The binder covers a largely helical surface on the helix-turn-helix domain of a gammaproteobacterial transposase, where a strip of nonpolar side chains runs between charged and polar borders. Every structure here is modelled, and every effect on binding is a prediction, not a measurement.

Target: MLSYEDVKQKPKTLMAMTSLKASEFEELLVSFAATWDEETGRNLTKGGRPPIIASMADRLLFILFYLKTYPLQEVIAHLFGMSQPQANFTIHRLSRVLNKTLDARGHKPPGSPRRCCPGWSRRRGRTWA

Starting binder: DDDDDDDDDDDDESAFIKSLIQLIARGIDLIAKVAEKKGNEKVAKKIRFLRIKFLVELFEHEDDSPEELEKILTKFLIEIIKLLIELKKEDK

Computed backbone of the complex, before any changes:
């Protein structure tokens, strides 16, 4: 399936998927892995069940690719060998890890506290086919 | 019975904000390419990481009000302008 080891050898493809050079991706990967280990360490009671994506580089590739191209979740789920509900969970989990990683590296935007409840959740669930 | 004007106003504003987000993200990517073509890899790297932070912040706040999203967008536009000034100072 889609993997960083294959994309690493293709600089134009890596840039297209992530907006990063390989050196920049690998620099971010060190910090991303540290953040992941910290978050996973907080959940040691789960008995060490392996995550759906085993490679740390593939986890970072997954979230960078999703945020850049916004593929349908069914599509990215297929590319990484999981169900669409698993992809949705993985997107949200990895997004939080990435955001914490970038905060720790000093890439914070100034003064944007997280809101717990949006004030305009009156949206209708209308869908166009 | 459904008041489409109220719903359309909320939907239109949300759709506008999403379109603006995509336009800004593409603009940031172009600015990084310009910095790279000028040989300024330091600024290009800063812009590439800023783009990622922009996208992840907006994803994490996607359910926030349009007013909060505008504040986030304004802060990122200020950061982009700072990087453009840095790029201009290093341009000879």
């Amino acid at each position: 399936m889609l993997s960083y080891e294959d994309v690493k050898q293709k600089p134009k493809t890596l840039m297209a998927m992530t907006s990063l050079k390989a050196s920049e991706f690998e620099e971010l990967l060190v910090s991303f892995a540290a953040t992941w280990d910290e978050e996973t360490g907080r959940n040691l009671t789960k008995g060490g069940r392996p995550p759906i994506i085993a490679s740390m580089a593939d986890r970072l590739l997954f979230i960078l690719f999703y945020l850049k191209t916004y593929p349908l979740q069914e599509v990215i789920a297929h590319l990484f060998g999981m169900s669409q509900p698993q992809a949705n969970f993985t997107i949200h989990r990895l997004s939080r890890v990435l955001n914490k990683t970038l905060d720790a590296r000093g890439h914070k935007p100034p003064g944007s506290p997280r809101r717990c409840c949006p004030g305009w959740s009156r949206r209708r669930g209308r869908t166009w086919a | 019975d459904d008041d489409d004007d109220d719903d359309d106003d909320d939907d239109d504003e949300s759709a506008f904000i999403k379109s603006l987000i995509q336009l800004i993200a593409r603009g940031i990517d172009l600015i990084a390419k310009v910095a790279e073509k000028k040989g300024n890899e330091k600024v290009a790297k800063k812009i590439r990481f800023l783009r990622i932070k922009f996208l992840v912040e907006l994803f994490e706040h996607e359910d926030d009000s349009p007013e909060e999203l505008e504040k986030i967008l304004t802060k990122f536009l200020i950061e982009i302008i700072k990087l453009l000034i840095e790029l201009k100072k290093e341009d000879k």

The binder's second helix supplies most of the interface. At one end, its Arg48 pairs with the target's Glu24. In the middle, binder residues Phe49, Ile52, Leu55 and Val56 lie against the target's leucines, and at the other end Phe59 and Glu60 flank the target's Ser95. Mutations always refer to the binder, and each candidate is built from and compared with the incumbent, the best design so far.

The first candidate combines F49M and F59L, both in the second helix, and predicted binding is essentially unchanged. Met49 keeps the target's Leu28 but gives up Glu24 and His107, while the smaller Leu59 no longer reaches its Ile91 and His92. A new salt bridge from binder Asp29 to target Lys68 may compensate. The starting design remains the incumbent.

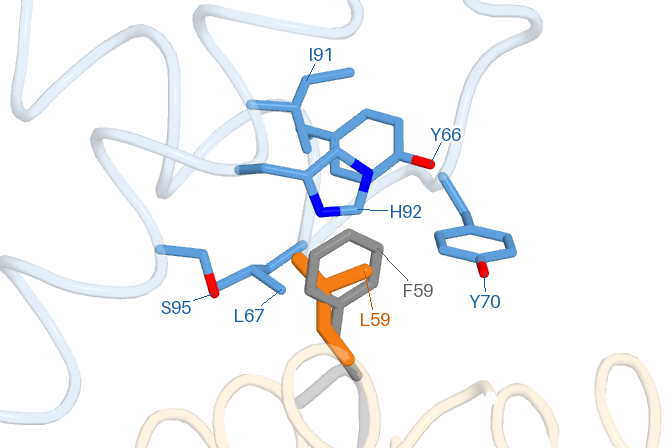
F59L beside target Tyr66, Leu67, Ile91 and His92, with the old side chain gray, the new one orange and target residues blue. The close-ups each come from a single predicted structure, whose polar contacts are dashed; the discussion ignores those that don't recur across predictions.

R48V with F49H is expected to hurt greatly. The model cannot place this binder with confidence, so its contacts are unknown. Valine cannot form Arg48's salt bridge, and histidine is more polar than the phenyl ring that lay against target Leu28; either change could be responsible.

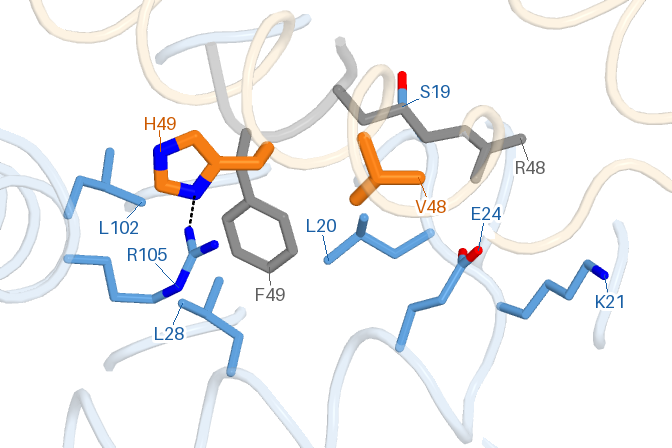
R48V and F49H near target Lys21, Glu24 and Leu28.

For H61F, in the second helix, and F76L, in the third, the predicted effect is about neutral. His61 only grazed target Arg114, and neither new side chain holds a lasting contact, which may be why little changes even though the binder repositions.

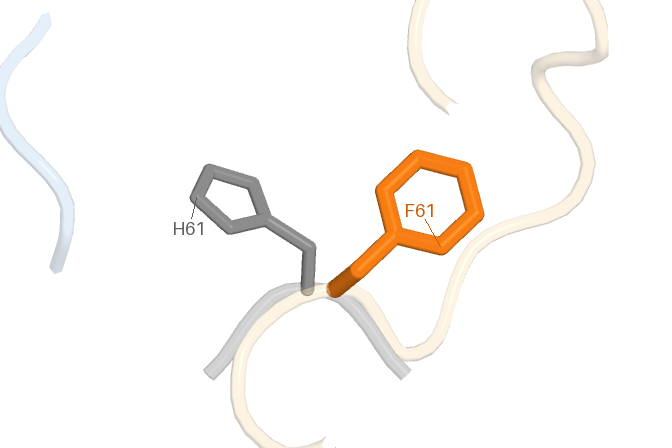
H61F, with the old binder laid onto the new pose and no target residue close enough to draw.

With Q22N in the first helix and E79K in the third, predicted binding is improved. Asn22 loses a glancing contact with target Tyr70, and position 79 brushes the target's His107 instead of Pro110. The binder shifts, bringing its Leu55 against target Lys68 while losing links from its Glu36 to Lys21 and its Arg51 to Ser19. These contacts do not clearly explain the gain. Both mutations are carried forward in the new incumbent.

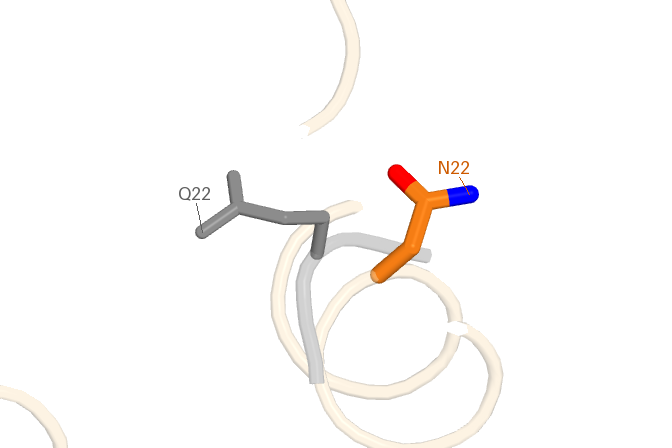
Q22N, with the old binder laid onto the new pose and no target residue within drawing range.

Pairing F49I with F59L makes the binder much less likely to bind, by the model. Phe49 was packed against target Leu20, Glu24, Leu28 and Arg105, whereas isoleucine makes only faint contacts. Leu59 again falls short of the target's Ile91 and His92. Since F59L appeared earlier in a neutral pair, its partner or the altered background probably matters.

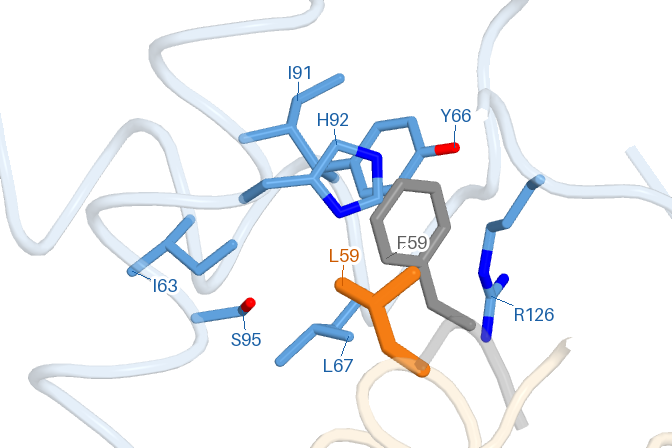
F59L with target Tyr66, Leu67, Ile91 and His92.

R48M and E60D, near opposite ends of the binding helix, have a strongly negative predicted effect. Methionine still lies against target Leu20 but has no charge to pair with Glu24, and binder Glu41 loses its salt bridge to target Lys21. The shorter Asp60 hydrogen-bonds to the target's Ser95 and Asn99 but misses the Arg96 backbone that glutamate reached.

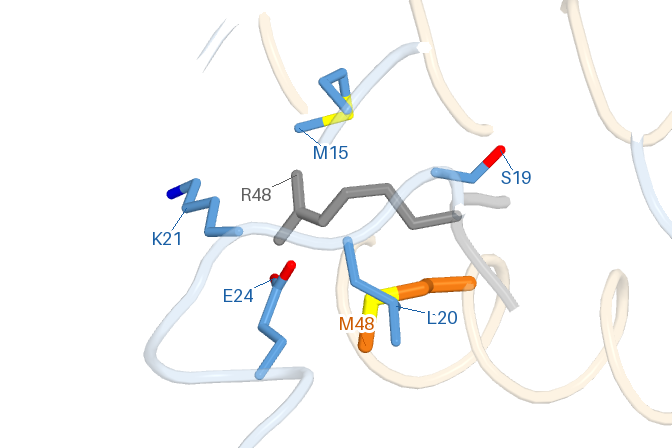
R48M among target Met15, Leu20, Lys21 and Glu24.

Predicted binding is sharply reduced by R51T together with F59L. Arg51, midway along the helix, only skimmed target Ser19, and threonine makes no lasting contact. Leu59 once more leaves the target's Ile91 and His92, and binder Leu55 slips off target Lys68. Lost packing is a plausible cause, though threonine's weaker preference for helices may contribute.

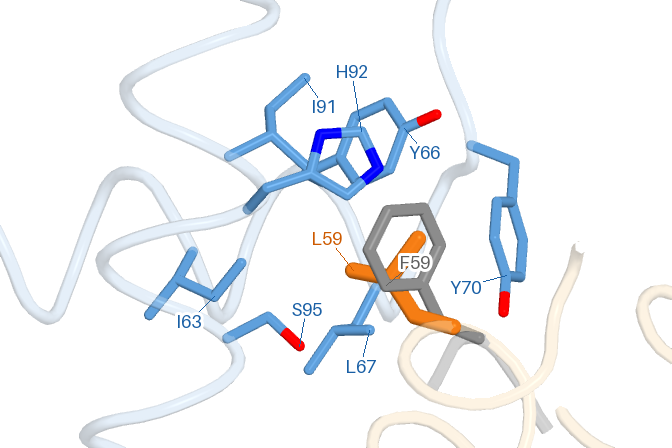
F59L facing target Tyr66, Leu67, Ile91 and His92.

The central pair I52L and K53V is expected to hurt. Leucine, branched farther from the backbone than isoleucine, keeps target Leu64 but trades Leu20 for Leu102. Val53 finds packing partners, yet cannot reproduce lysine's hydrogen bond to target Asn99 or its salt bridge to Asp103.

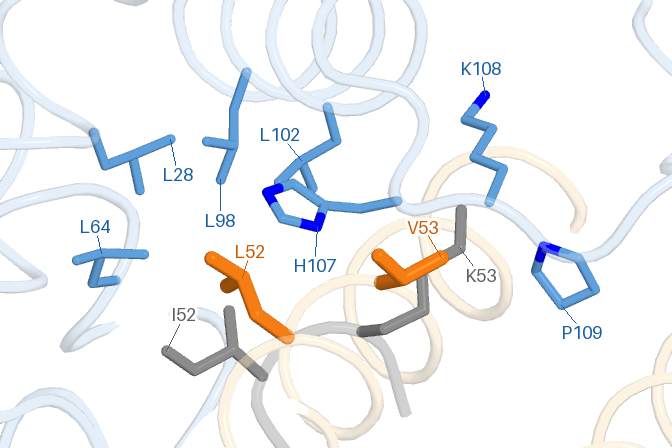
I52L and K53V near target Leu64, Leu102, His107 and Lys108.

I52E plus E57I leaves the binder far less likely to bind, by the model, and no reliable pose emerges. Removing Glu57 should ease repulsion from target Asp103, so suspicion falls on Glu52, which would bury a charge where isoleucine met the target's Leu20 and Leu64. The pair cannot establish this.

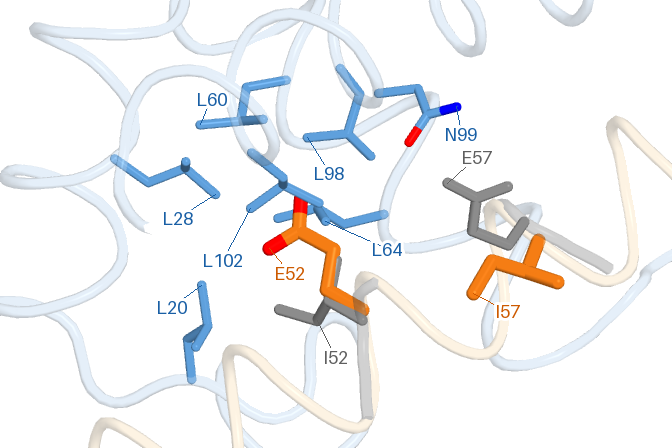
I52E and E57I, laid onto the earlier design's pose, near target Leu20, Leu64 and Asn99.

The predicted effect of R48Q with L55I is negative. Neutral Gln48 makes only light contacts and loses the salt bridge to target Glu24, while binder Glu41 again parts from target Lys21. Ile55 keeps the target's Leu67 but not Lys68. As with methionine, the loss suggests that arginine's charge and reach are useful at position 48.

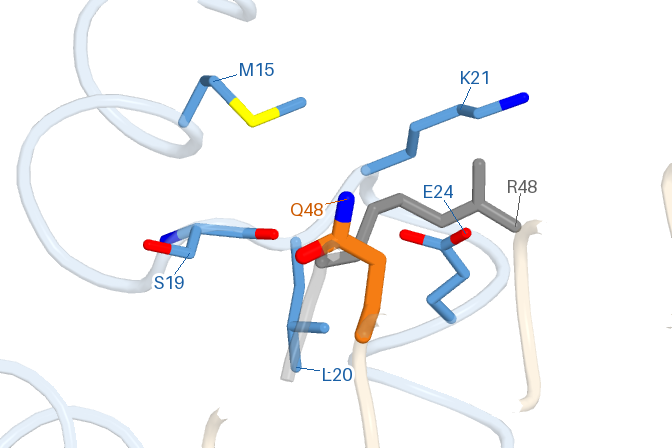
R48Q beside target Ser19, Leu20 and Glu24.

When I52L is combined with E60A, predicted binding is reduced. Leu52 again leaves target Leu20, this time for Leu98 and Leu102. Alanine has no polar tip, so Glu60's hydrogen bonds to the target's Ser95 and Arg96 backbone disappear.

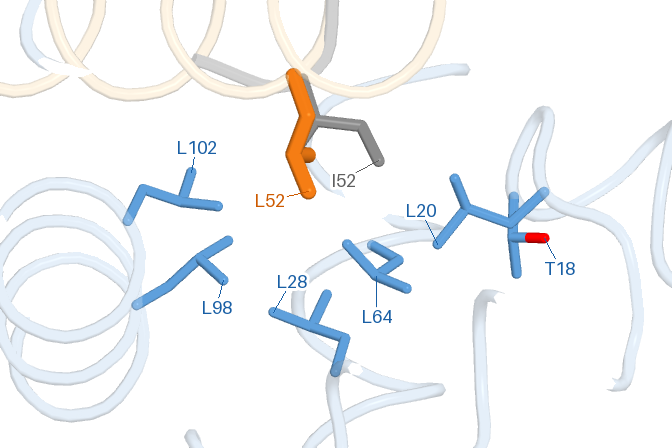
I52L among target Leu20, Leu64, Leu98 and Leu102.

E41Q, early in the second helix, and V56Y, at its center, are expected to hurt badly. Gln41 forfeits the salt bridge to target Lys21. Valine fitted against the target's Leu67 and Leu98, and tyrosine touches neither, probably because it is too bulky for the space. The binder shifts, and its Glu60 loses the hydrogen bond to target Ser95.

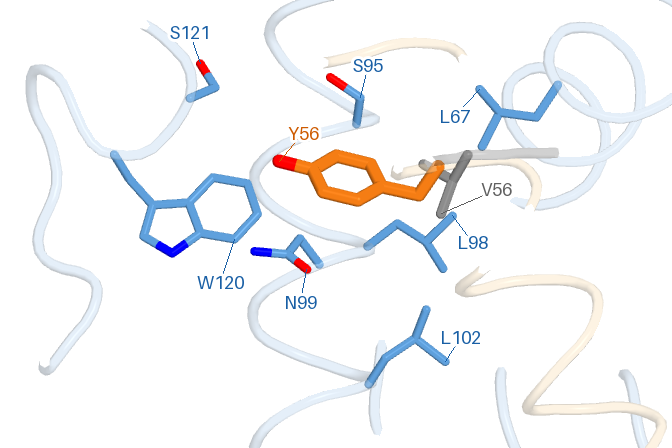
V56Y with target Leu67, Ser95, Leu98 and Asn99.

A large drop in predicted binding follows E60P with K75V. Position 75, in the third helix, has no stable target contact before or after. Proline gives up all of Glu60's interactions and, lacking a backbone NH, may distort the helix, making it the likelier cause.

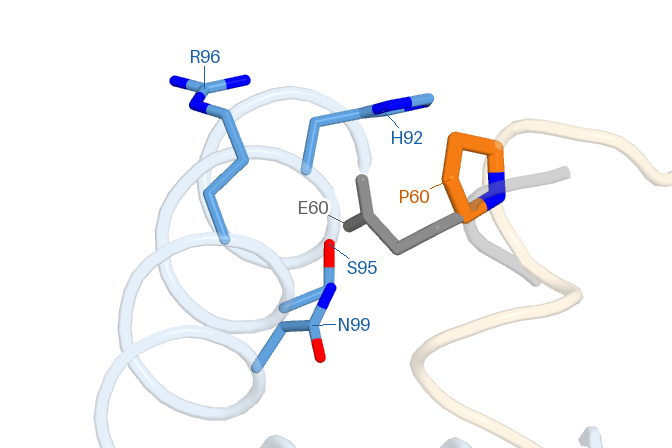
E60P opposite target Ser95, Arg96 and Asn99.

F59W and H61K together make binding much less likely, by the model. Tryptophan retains most of phenylalanine's packing, adds target Tyr70 and hydrogen-bonds to Ser95, while position 61 stays clear of the target. Binder Arg51 now sits near the like charge of target Lys68, but the contacts hardly explain so large a loss.

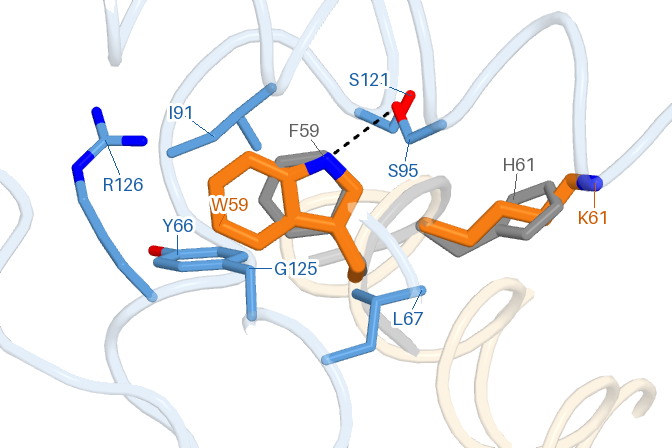
F59W and H61K, with the old binder laid onto the new pose, near target Tyr66, Leu67, Ile91 and Ser95.

Introducing tyrosines through F49Y and K53Y has a negative predicted effect. Tyr49 keeps most of the ring's packing and hydrogen-bonds to the backbone of target Glu24. Tyr53 rests on the target's Leu102 and His107, leaving lysine's links to Asn99 and Asp103 unreplaced, and binder Glu60 loses its bond to the Arg96 backbone.

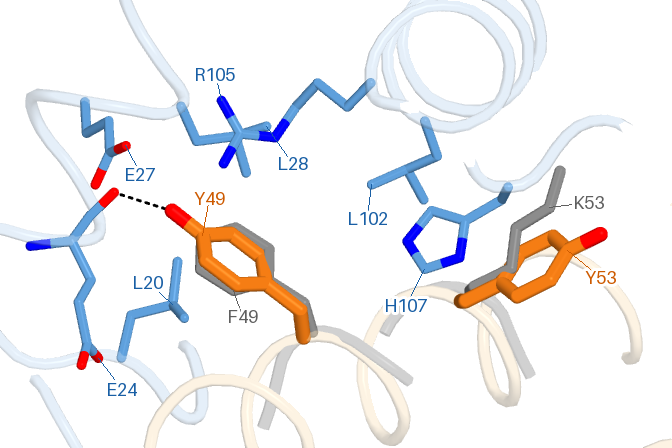
F49Y and K53Y near target Glu24, Leu28, Leu102 and His107.

With F49M and E60Q, predicted binding is reduced. Of Phe49's partners on the target, methionine holds only Leu28. Gln60 preserves the hydrogen bond to target Ser95 but not the one to the Arg96 backbone. F49M was tolerated in an earlier pair, so it cannot simply take the blame.

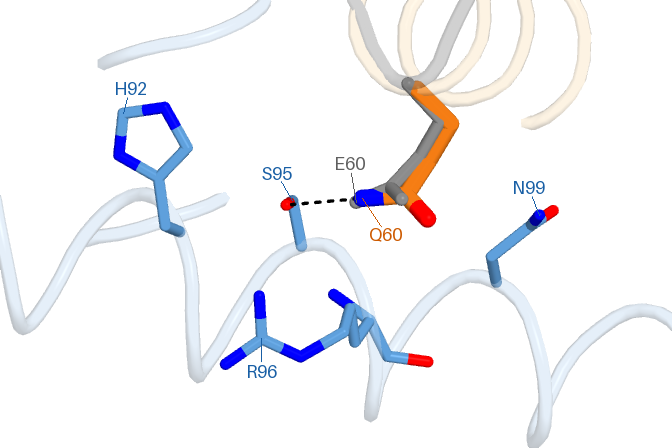
E60Q beside target Ser95, Arg96 and Asn99.

K53Y with E57K, one helical turn apart, is expected to help. Glu57 sat near target Asp103, negative beside negative; Lys57 forms a salt bridge with it and hydrogen-bonds to Asn99. Tyr53 lies against the target's Leu102 and also hydrogen-bonds to Asp103. Lys57 thus takes over Lys53's polar roles, which may be why tyrosine fares better here than alongside F49Y, though neither mutation is tested alone. This candidate becomes the incumbent.

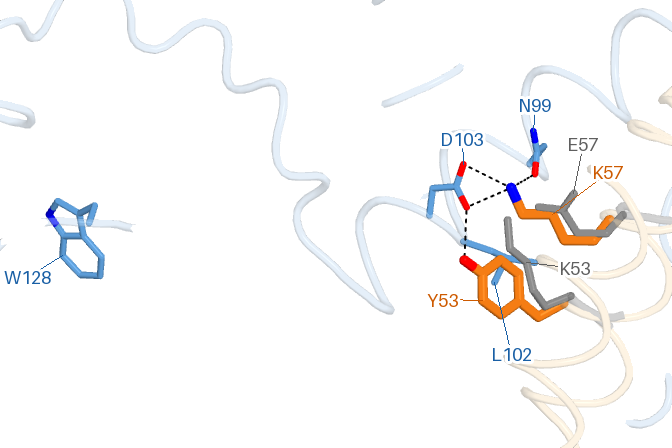
K53Y and E57K with target Asn99, Leu102 and Asp103.

The predicted effect of I52L with F59M is strongly negative. Leu52 again abandons target Leu20, and flexible Met59 loses the ring's contacts with the target's Tyr70 and His92. As the binder shifts, its Val56 leaves target Leu67 and Ser95, suggesting a looser fit along the strip.

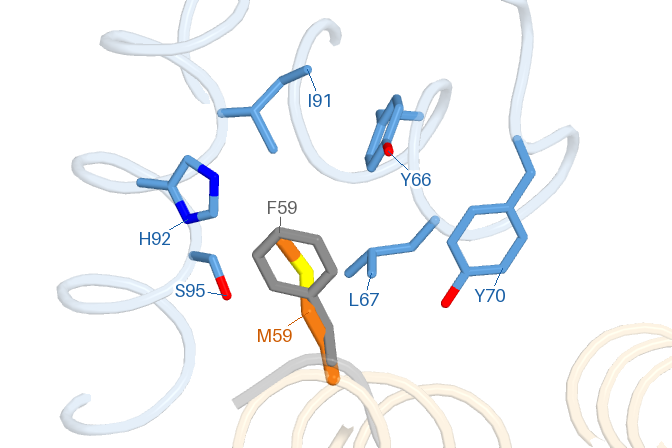
F59M among target Tyr66, Leu67, Tyr70 and His92.

K37E in the first helix and T74G in the third leave predicted binding about unchanged. Neither position maintains contact with the target, before or after, and the incumbent stays.

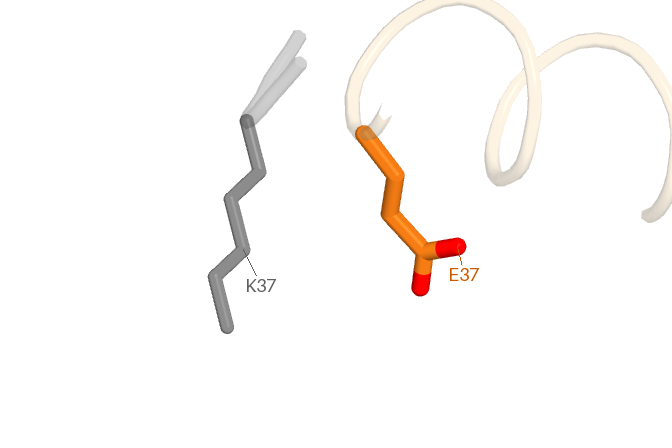
K37E, with no target residue near enough to draw.

The best design overall carries Q22N, E79K, K53Y and E57K. Its modelled interface is confident, and its predicted binding is greatly improved over the start.

Final binder: DDDDDDDDDDDDESAFIKSLINLIARGIDLIAKVAEKKGNEKVAKKIRFLRIYFLVKLFEHEDDSPEELEKILTKFLIKIIKLLIELKKEDK

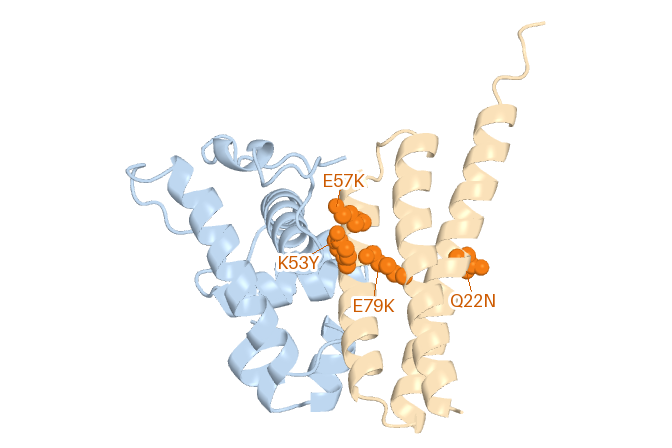
The whole final complex, with the target pale blue, the binder pale orange and side chains that differ from the start as orange spheres.

Because the mutations come in pairs, preferences at single positions remain inferences. The predictions favor a helix with a closely fitted nonpolar face: binder Phe49 against target Leu20 and Leu28, Ile52 against Leu20 and Leu64, Leu55 against Leu67, compact Val56 against Leu67 and Leu98, and Phe59 against Tyr66, Ile91 and His92. Around that face, they favor complementary polar groups: binder Glu41 for target Lys21, Arg48 for Glu24, Tyr53 with Lys57 for Asp103 and Asn99, and Glu60 for Ser95 and the Arg96 backbone. They argue against charge at binder position 52, bulk at 56, an acid facing target Asp103, and removing the charge at binder position 48 or 60. Even conservative swaps on the nonpolar face deserve caution, since no candidate containing one improves predicted binding.